# A nanobody against a DUF7660 protein from Nonomuraea

The surface covered by the binder, on a DUF7660 domain-containing protein from Nonomuraea, was largely helical, with aromatic and aliphatic side chains among polar and acidic ones. The binder was a nanobody (VHH), numbered here sequentially along its chain, as is the target.

Target sequence: MNLYQQADQVVTRQDLARLIAAMAEAAESPESSNWENITLPQFLEALAAWTDGMDGYFRNQGMAEPEQPSWWLIAQMLTAATIYE

Starting nanobody: EVQLVESGGGLVQPGGSLRLSCTASGMYGITVAYGWYRQAPGNQRELAATIINPENTKYADSVKGRFTISRDKNTVYLQMNSLKPEDTAVYYCHLTEFVRRRDYEDYWGQGTQVTVSS

In silico complex, binder last:
């Protein structure tokens, strides 16, 4: 199961913690070669941009963004930041 | 390669129920949403239901209250209750992924026929 599939299955805070640990490992392995944002500044910049613009994520599906984030949404934010620009 | 395989279609009497399922494999990107679309003969394909997560669902007005979309990992379901002849259509599973930068990809199943006989 790849990180994006794992992120999609996050439900609990513990699931999110496991995802983040797996991301930390992936950042040091050949599997991270699919990441676009591999330095800390690049990752944080992408995370900020995706989070600021995530209404588009819901609007593309005809939905309003949730008033409060779920653990799943945070997982999506973190994994999107690896490839967003 | 992303593949979506539907099952559960068939012939049913008005007022009956069917449950469609769709199993996705080969995903490479970030899952945005699963959906079920339907196309009756001579019509455009239209959204029936879509789900981002259990709290973010959307239904066409014509099916609201009768159809329920749900997920279990990479399998998405459409529970169809109180079926009407106008629900007769080919039902297509749909997946949107975010694959990189600003690129989204849409994937479709081959479709499963639902027929509600009057």
């Amino acid at each position: 199961m790849n990180l994006y599939q794992q992120a999609d299955q996050v439900v609990t805070r513990q699931d999110l913690a496991r995802l983040i640990a797996a991301m930390a490992e992936a950042a040091e392995s050949p599997e991270s070669s699919n990441w676009e944002n591999i330095t800390l500044p690049q990752f944080l910049e992408a995370l900020a941009a995706w989070t600021d613009g995530m209404d588009g994520y819901f609007r593309n599906q005809g939905m309003a963004e949730p008033e409060q984030p779920s653990w799943w949404l945070i997982a999506q934010m973190l994994t999107a930041a690896t490839i967003y620009e | 390669e992303v593949q979506l395989v539907e099952s559960g279609g068939g012939l049913v009497q008005p007022g009956g129920s069917l449950r469609l399922s769709c199993t996705a494999s080969g995903m490479y990107g970030i899952t945005v949403a699963y959906g079920w679309y339907r196309q009756a003969p001579g019509n455009q394909r239209e959204l029936a239901a879509t789900i981002i997560n259990p709290e973010n669902t959307k239904y066409a007005d014509s099916v609201k209250g009768r159809f329920t979309i749900s997920r279990d990992k990479n399998t998405v379901y459409l529970q169809m209750n109180s079926l009407k002849p106008e629900d007769t259509a080919v039902y297509y599973c749909h997946l949107t992924e975010f694959v990189r930068r600003r690129d989204y990809e849409d994937y479709w199943g081959q479709g499963t026929q639902v027929t509600v006989s009057s």

All structures and binding effects were computed, not measured. Each design introduced mutations into the running best, initially the starting nanobody.

## N53V and T96A

The computed effect of N53V with T96A on binding was strongly unfavorable. In CDR2, N53 had rested against the target's W72, while T96 in CDR3 had no consistent partner. The variant could not be placed reliably on the target, so contacts offered no explanation.

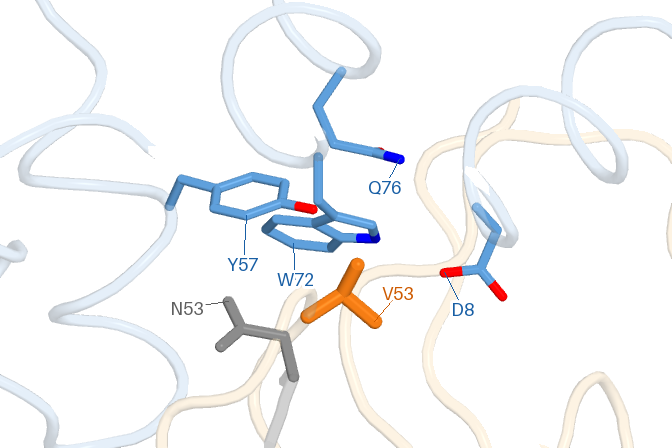
N53V, overlaid on the earlier design's pose near the target's D8, Y57, W72 and Q76, with the old side chain gray, the new one orange and target residues blue. Only one of the repeated predictions is pictured each time, with dashes for its possible hydrogen bonds; the text goes by what most predictions agree on, which may be fewer bonds.

## G29Y and N56L

Judged against the running best, the G29Y and N56L variant had a firmer predicted hold. In CDR1, glycine had only grazed the target's Y4, whereas tyrosine lay against both Y4 and I83. In CDR2, leucine met the target's F58 where asparagine had met M63. Both mutations plausibly buried more nonpolar surface, and both were carried forward.

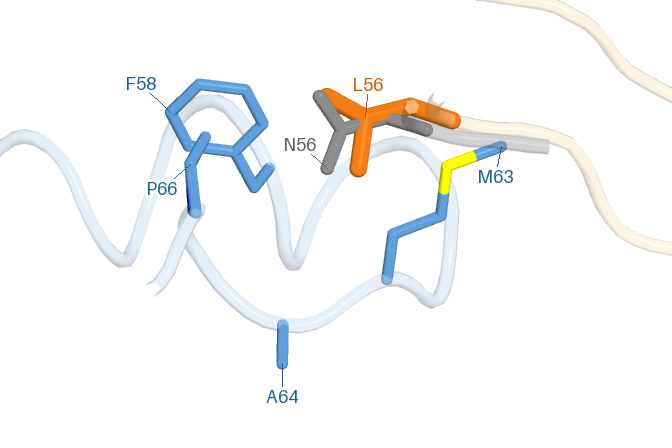
N56L beside the target's F58, M63 and P66.

## Y29E and V32W

Y29E with V32W appeared to leave predicted affinity lower. Glutamate scarcely reached the target's Y4 and I83, a greasy patch ill suited to a charge. Tryptophan extended the reach of CDR1 position 32 from the target's Y57 to W50, F58, W72 and Q76, but the binder's Y28 lost its contacts with the target's N2 and Y4. A broader footprint at one position did not ensure a better design.

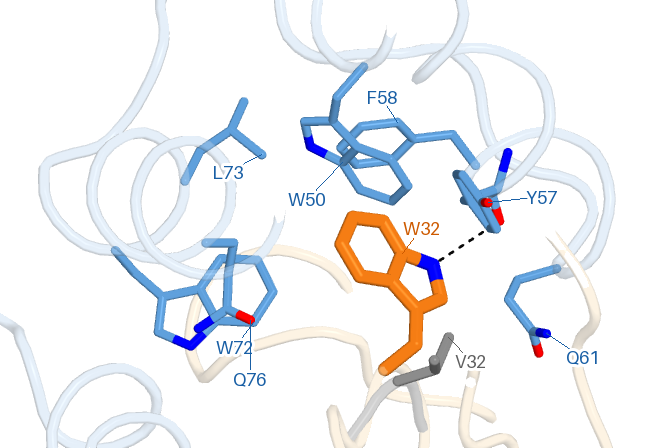
V32W among the target's W50, Y57, F58, W72 and Q76.

## N53H and R100K

With N53H and R100K, modelled affinity rose above the running best. Asparagine had by now been only brushing the target's W72; histidine, a ring with polar nitrogens, both leaned on it and hydrogen-bonded to it. In CDR3, lysine kept arginine's salt bridge to the target's E36 and added close packing there. The binder's L56 also gained contact with the target's P66 and W72. Both mutations were kept, their separate contributions unknown.

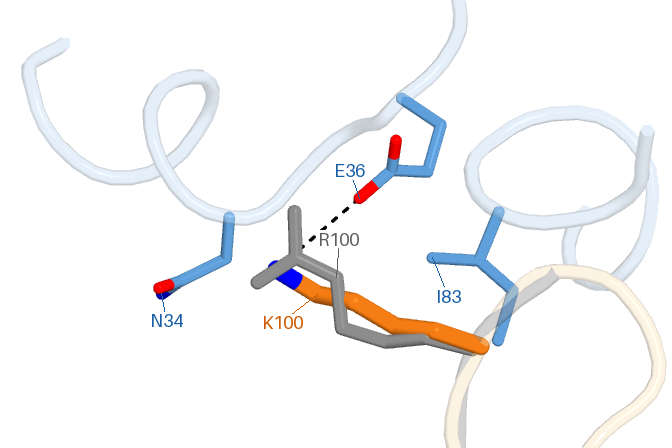
R100K near the target's N34, E36 and I83.

## Y28F and H53N

The binder with Y28F and H53N was expected to bind less avidly than the running best. Lacking the hydroxyl, CDR1 residue 28 lost its hydrogen bond to the target's N34 and its packing against N2 and Y4. Restoring asparagine at 53 gave up the hydrogen bond and most of the contact with the target's W72. Either loss could have mattered.

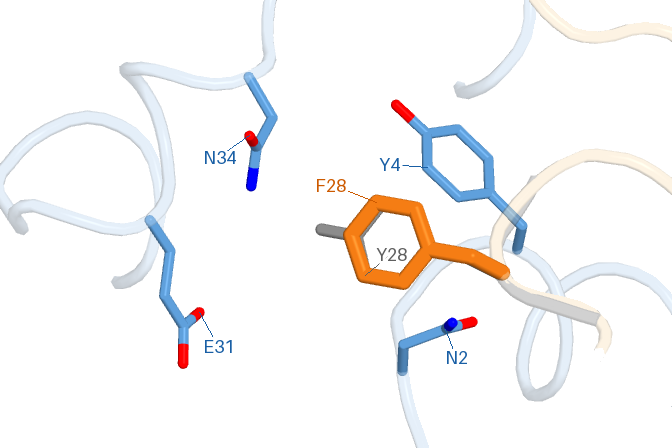
Y28F beside the target's N2, Y4, E31 and N34.

## Y28F and R101S

Pairing Y28F with R101S had an unfavorable computed effect on binding. Phenylalanine shed the same contacts as before. In CDR3, serine preserved the backbone hydrogen bond to the target's I83 and hydrogen-bonded to E85, but could not replace arginine's salt bridges to E36 and E85. The repeated decline suggested a role for the Y28 hydroxyl, though Y28F was never tried alone.

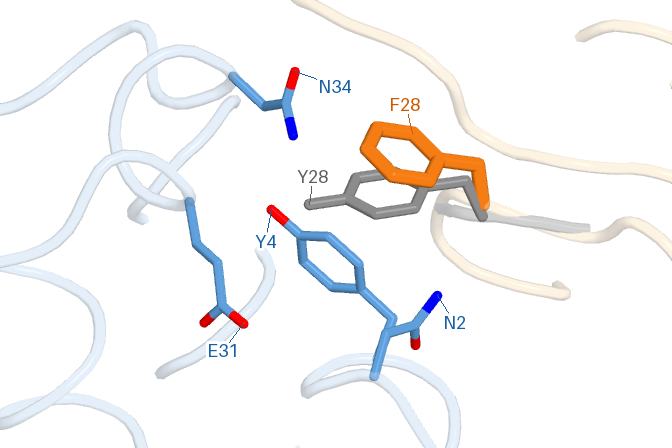
Y28F with the target's N2, Y4, E31 and N34.

## I30F and I52V

The I30F and I52V variant had a much looser predicted hold. I30, in CDR1, had nestled against the target's Y4, A80 and I83; phenylalanine kept Y4 but traded the others for Y57 and Q76. The shorter valine in CDR2 no longer reached the target's F58. Both mutations conserved hydrophobicity, so shape was the likelier problem.

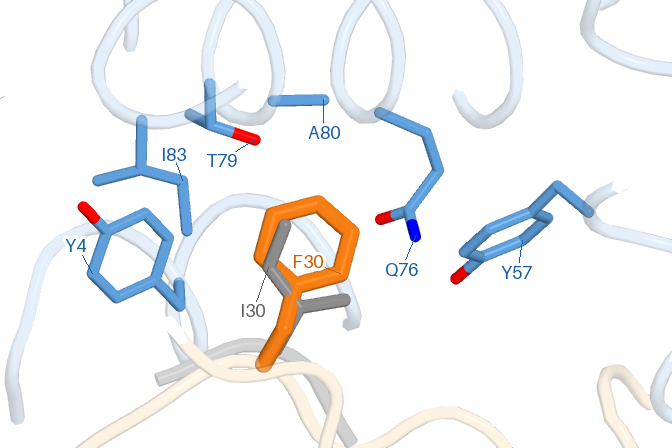
I30F among the target's Y4, Y57, Q76, A80 and I83.

## Y28W and K100E

Y28W with K100E left predicted affinity far lower. Tryptophan touched the target's N34 but not N2 or Y4, and the neighboring Y29 lost its contacts with the target's Y4 and I83. Glutamate replaced the salt bridge to the target's E36 with a close approach of like charges. Repulsion and a disturbed CDR1 were both plausible causes.

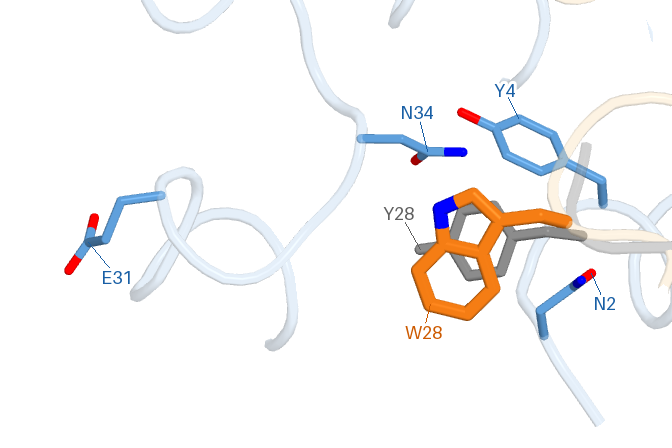
Y28W near the target's N2, Y4 and N34.

## L56G and F98W

Under L56G and F98W, modelled affinity fell sharply. Glycine abandoned leucine's contacts with the target's P66 and W72. In CDR3, tryptophan retained phenylalanine's partners, the target's W50, I83 and Y84, and added A80, while CDR1 lost contacts with the target's N34 and Y4. The missing leucine offered a simple explanation, but strain from the larger ring could not be excluded.

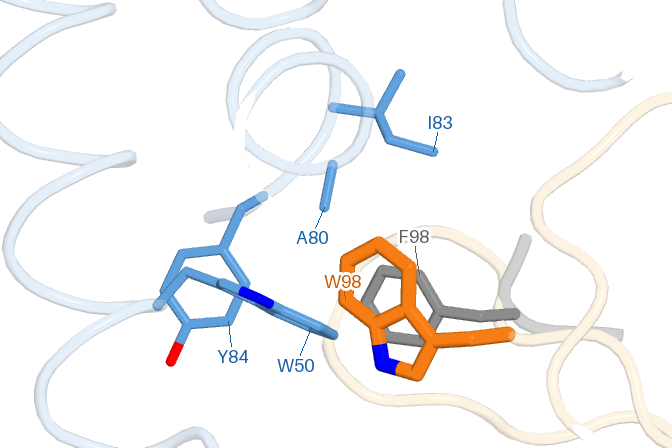
F98W among the target's W50, A80, I83 and Y84.

## I30F and F98G

The binder carrying I30F and F98G was expected to bind far less avidly. This time F30 kept all of isoleucine's partners and added the target's Y57. Glycine at 98, however, left the target's W50 and Y84 and only skimmed I83. Removing a ring from this hydrophobic cluster was probably costly, although I30F may have contributed.

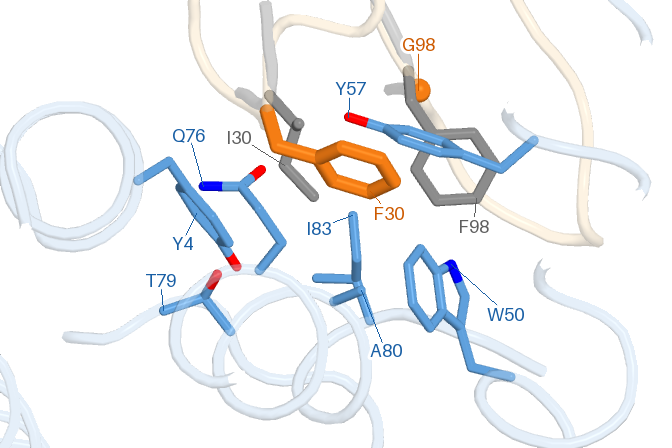
I30F and F98G with the target's Y4, W50, Y57, A80 and I83.

## Y29N and A33I

The calculated effect of Y29N with A33I on binding was severely unfavorable. Y29 had covered the target's Y4 and I83, and A33, also in CDR1, had sat against the target's Q61. No dependable pose emerged, leaving lost aromatic packing and crowding by isoleucine as conjectures.

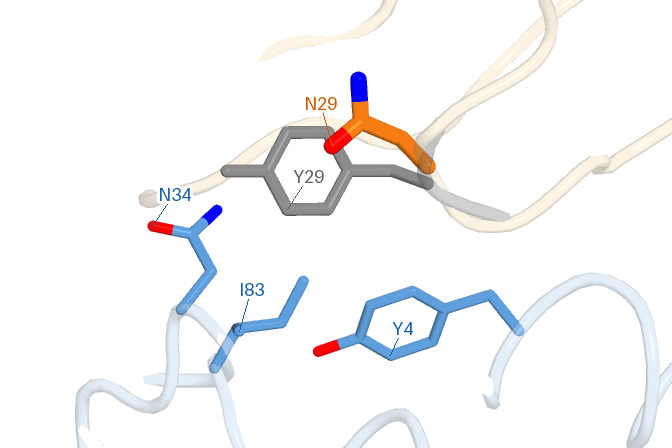
Y29N near the target's Y4, N34 and I83.

## I30S and K58P

With I30S and K58P, the predicted hold was far looser. I30 had occupied the target's Y4, A80 and I83 patch, and K58 in CDR2 had lain along the target's M63. Serine offers little nonpolar surface and proline restricts the backbone, but the pose was too uncertain to support either explanation.

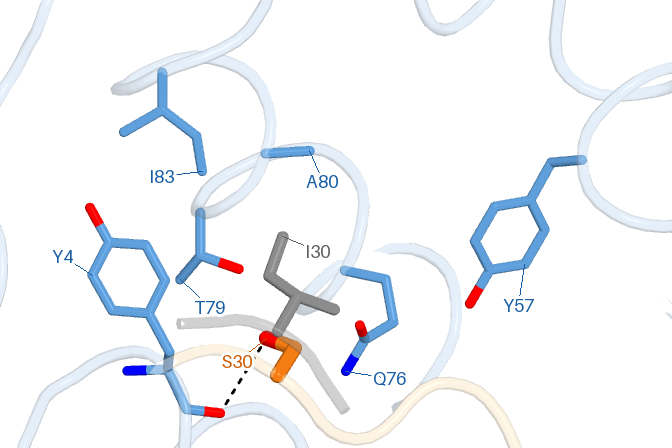
I30S near the target's Y4, A80 and I83.

## R102G

R102G, made alone, left predicted affinity higher. This CDR3 arginine had packed against the target's Y84 and hydrogen-bonded to it and to the backbone of E85. Glycine instead formed a backbone-to-backbone hydrogen bond with the target's I83, perhaps because its flexibility let the loop settle closer. Elsewhere, Y29 gained a hydrogen bond to the backbone of the target's N34, while R101 lost its salt bridge to the target's E36. The mutation was carried forward.

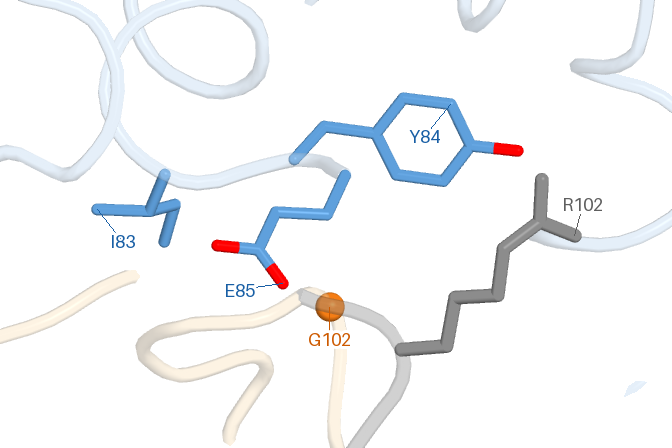
R102G beside the target's I83, Y84 and E85.

## V32S

With V32S, modelled affinity dropped far below the running best. Valine had pressed against the target's Y57, which serine hardly touched, and the binder's Y28 lost its hydrogen bonds to the target's N2 and N34. As the sole mutation, V32S accounted for the decline, suggesting that valine's compact nonpolar bulk both covered the ring and helped to seat CDR1.

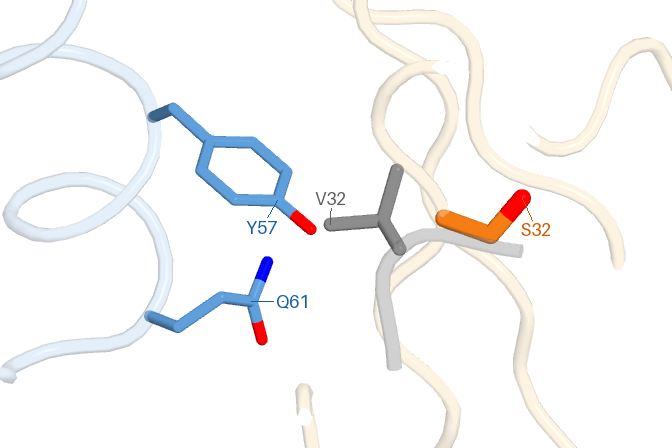
V32S near the target's Y57 and Q61.

## L56F and F98P

The binder with L56F and F98P was predicted to bind much less avidly. F56 kept the target's P66 and W72 and added F58. Proline at 98 still met the target's W50 and Y57 but lost I83 and Y84, and may have reshaped CDR3. The binder's Y28 also lost contacts, so L56F could not be judged separately.

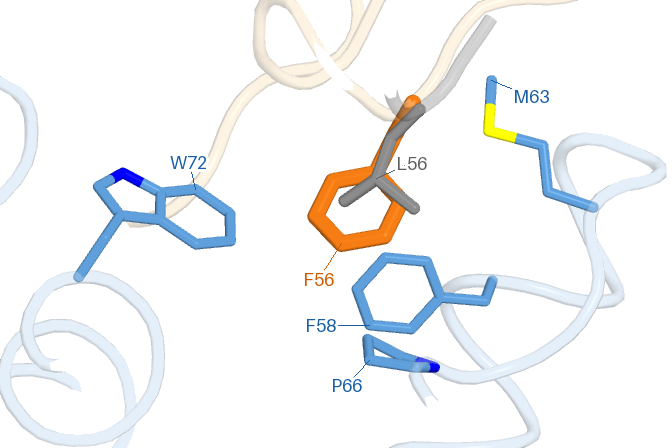
L56F among the target's F58, M63, P66 and W72.

## Y29R and T96I

Y29R with T96I had a strongly unfavorable computed effect on binding. Arginine only grazed the target's Y4, giving up tyrosine's contacts with N34 and I83. T96 had by then acquired a hydrogen bond to the target's Q61, which isoleucine's side chain could not make. Each position seemed to have lost the chemistry that matched its partners.

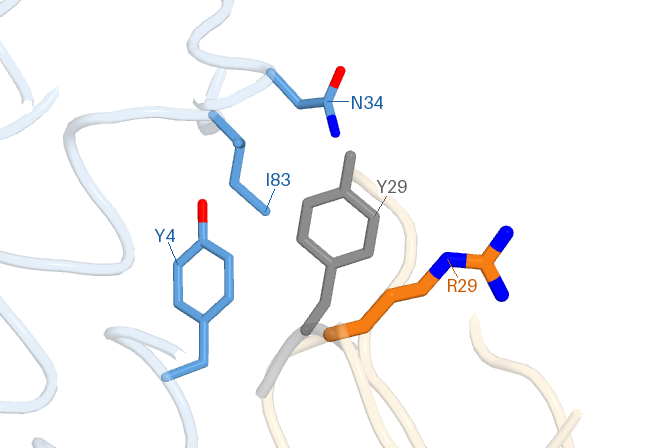
Y29R near the target's Y4, N34 and I83.

## Y29T and H53F

The modelled hold of the Y29T and H53F variant was much looser. Threonine was apparently too short to cover the target's Y4 and I83, and the adjacent Y28 lost contact with the target's N2 and Y4. Phenylalanine at 53 still lay against the target's W72 but lacked histidine's hydrogen bond. The two effects could not be separated.

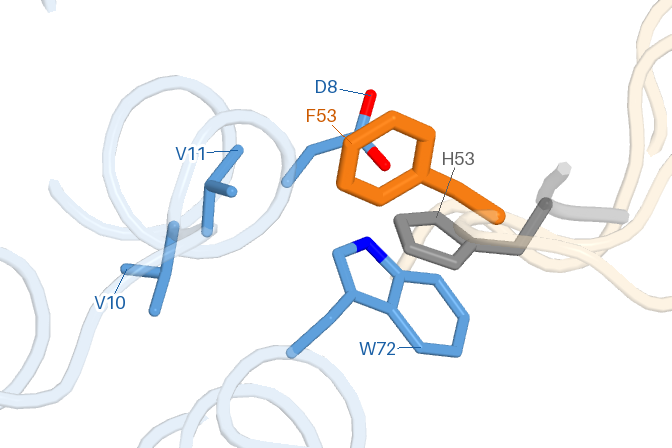
H53F near the target's D8, V10, V11 and W72.

## F98R and Y104V

F98R with Y104V left expected affinity far lower. Arginine made only glancing contact where phenylalanine had engaged the target's W50, Y57, I83 and Y84. Valine, later in CDR3, lost tyrosine's contacts with the target's Y57 and N60. Stripping both rings from around Y57 probably left that surface poorly covered.

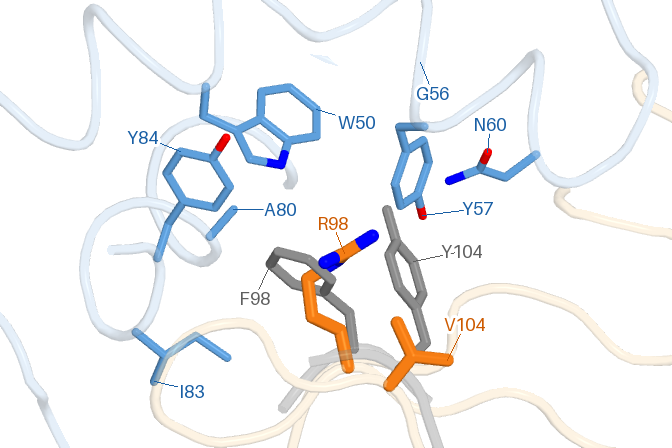
F98R and Y104V with the target's W50, Y57, N60, I83 and Y84.

## The resulting nanobody

The best design combined G29Y, N53H, N56L, R100K and R102G. Its predicted binding was far better than that of the starting nanobody, and its interface was modelled with confidence.

Final sequence: EVQLVESGGGLVQPGGSLRLSCTASGMYYITVAYGWYRQAPGNQRELAATIIHPELTKYADSVKGRFTISRDKNTVYLQMNSLKPEDTAVYYCHLTEFVKRGDYEDYWGQGTQVTVSS

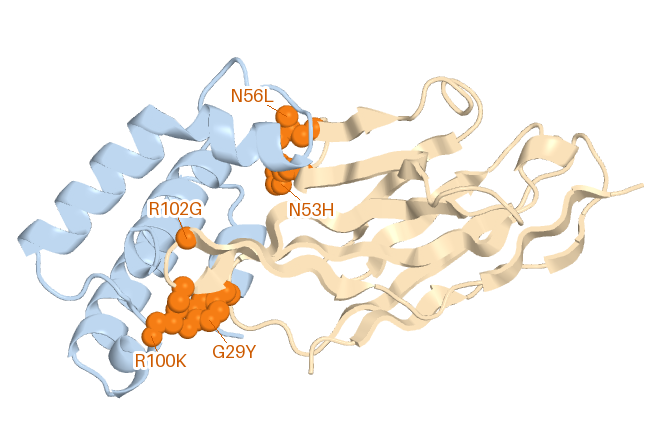
The whole final complex, with the target pale blue, the binder pale orange and side chains that differ from the start as orange spheres.

## What this target asks of a binder

The predictions favored close-fitting nonpolar side chains over the target's hydrophobic surface. In CDR1, these were Y29 and I30 on the target's patch of Y4, A80 and I83, and V32 on its Y57. In CDR2, I52 and L56 covered the region around the target's W72. In CDR3, F98 spanned the target's W50, Y57, I83 and Y84, with Y104 also meeting Y57.

At polar sites they favored hydrogen-bonding partners: the binder's Y28 for the target's N2 and N34, H53 for its W72, and T96 for its Q61. Positive side chains at binder positions 100 and 101 suited the target's E36 and E85, and glycine at 102 allowed backbone pairing with its I83.

The predictions disfavored small or charged replacements at 29 and 98, serine at 30 or 32, glycine at 56, an acid at 100, and proline at 58 or 98. Designs with larger rings at 28, 30, 32, 56 or 98 also fared worse, even when those rings gained contacts. Only the preferences for valine over serine at 32 and glycine over arginine at 102 rested on single mutations; the others were inferred from pairs.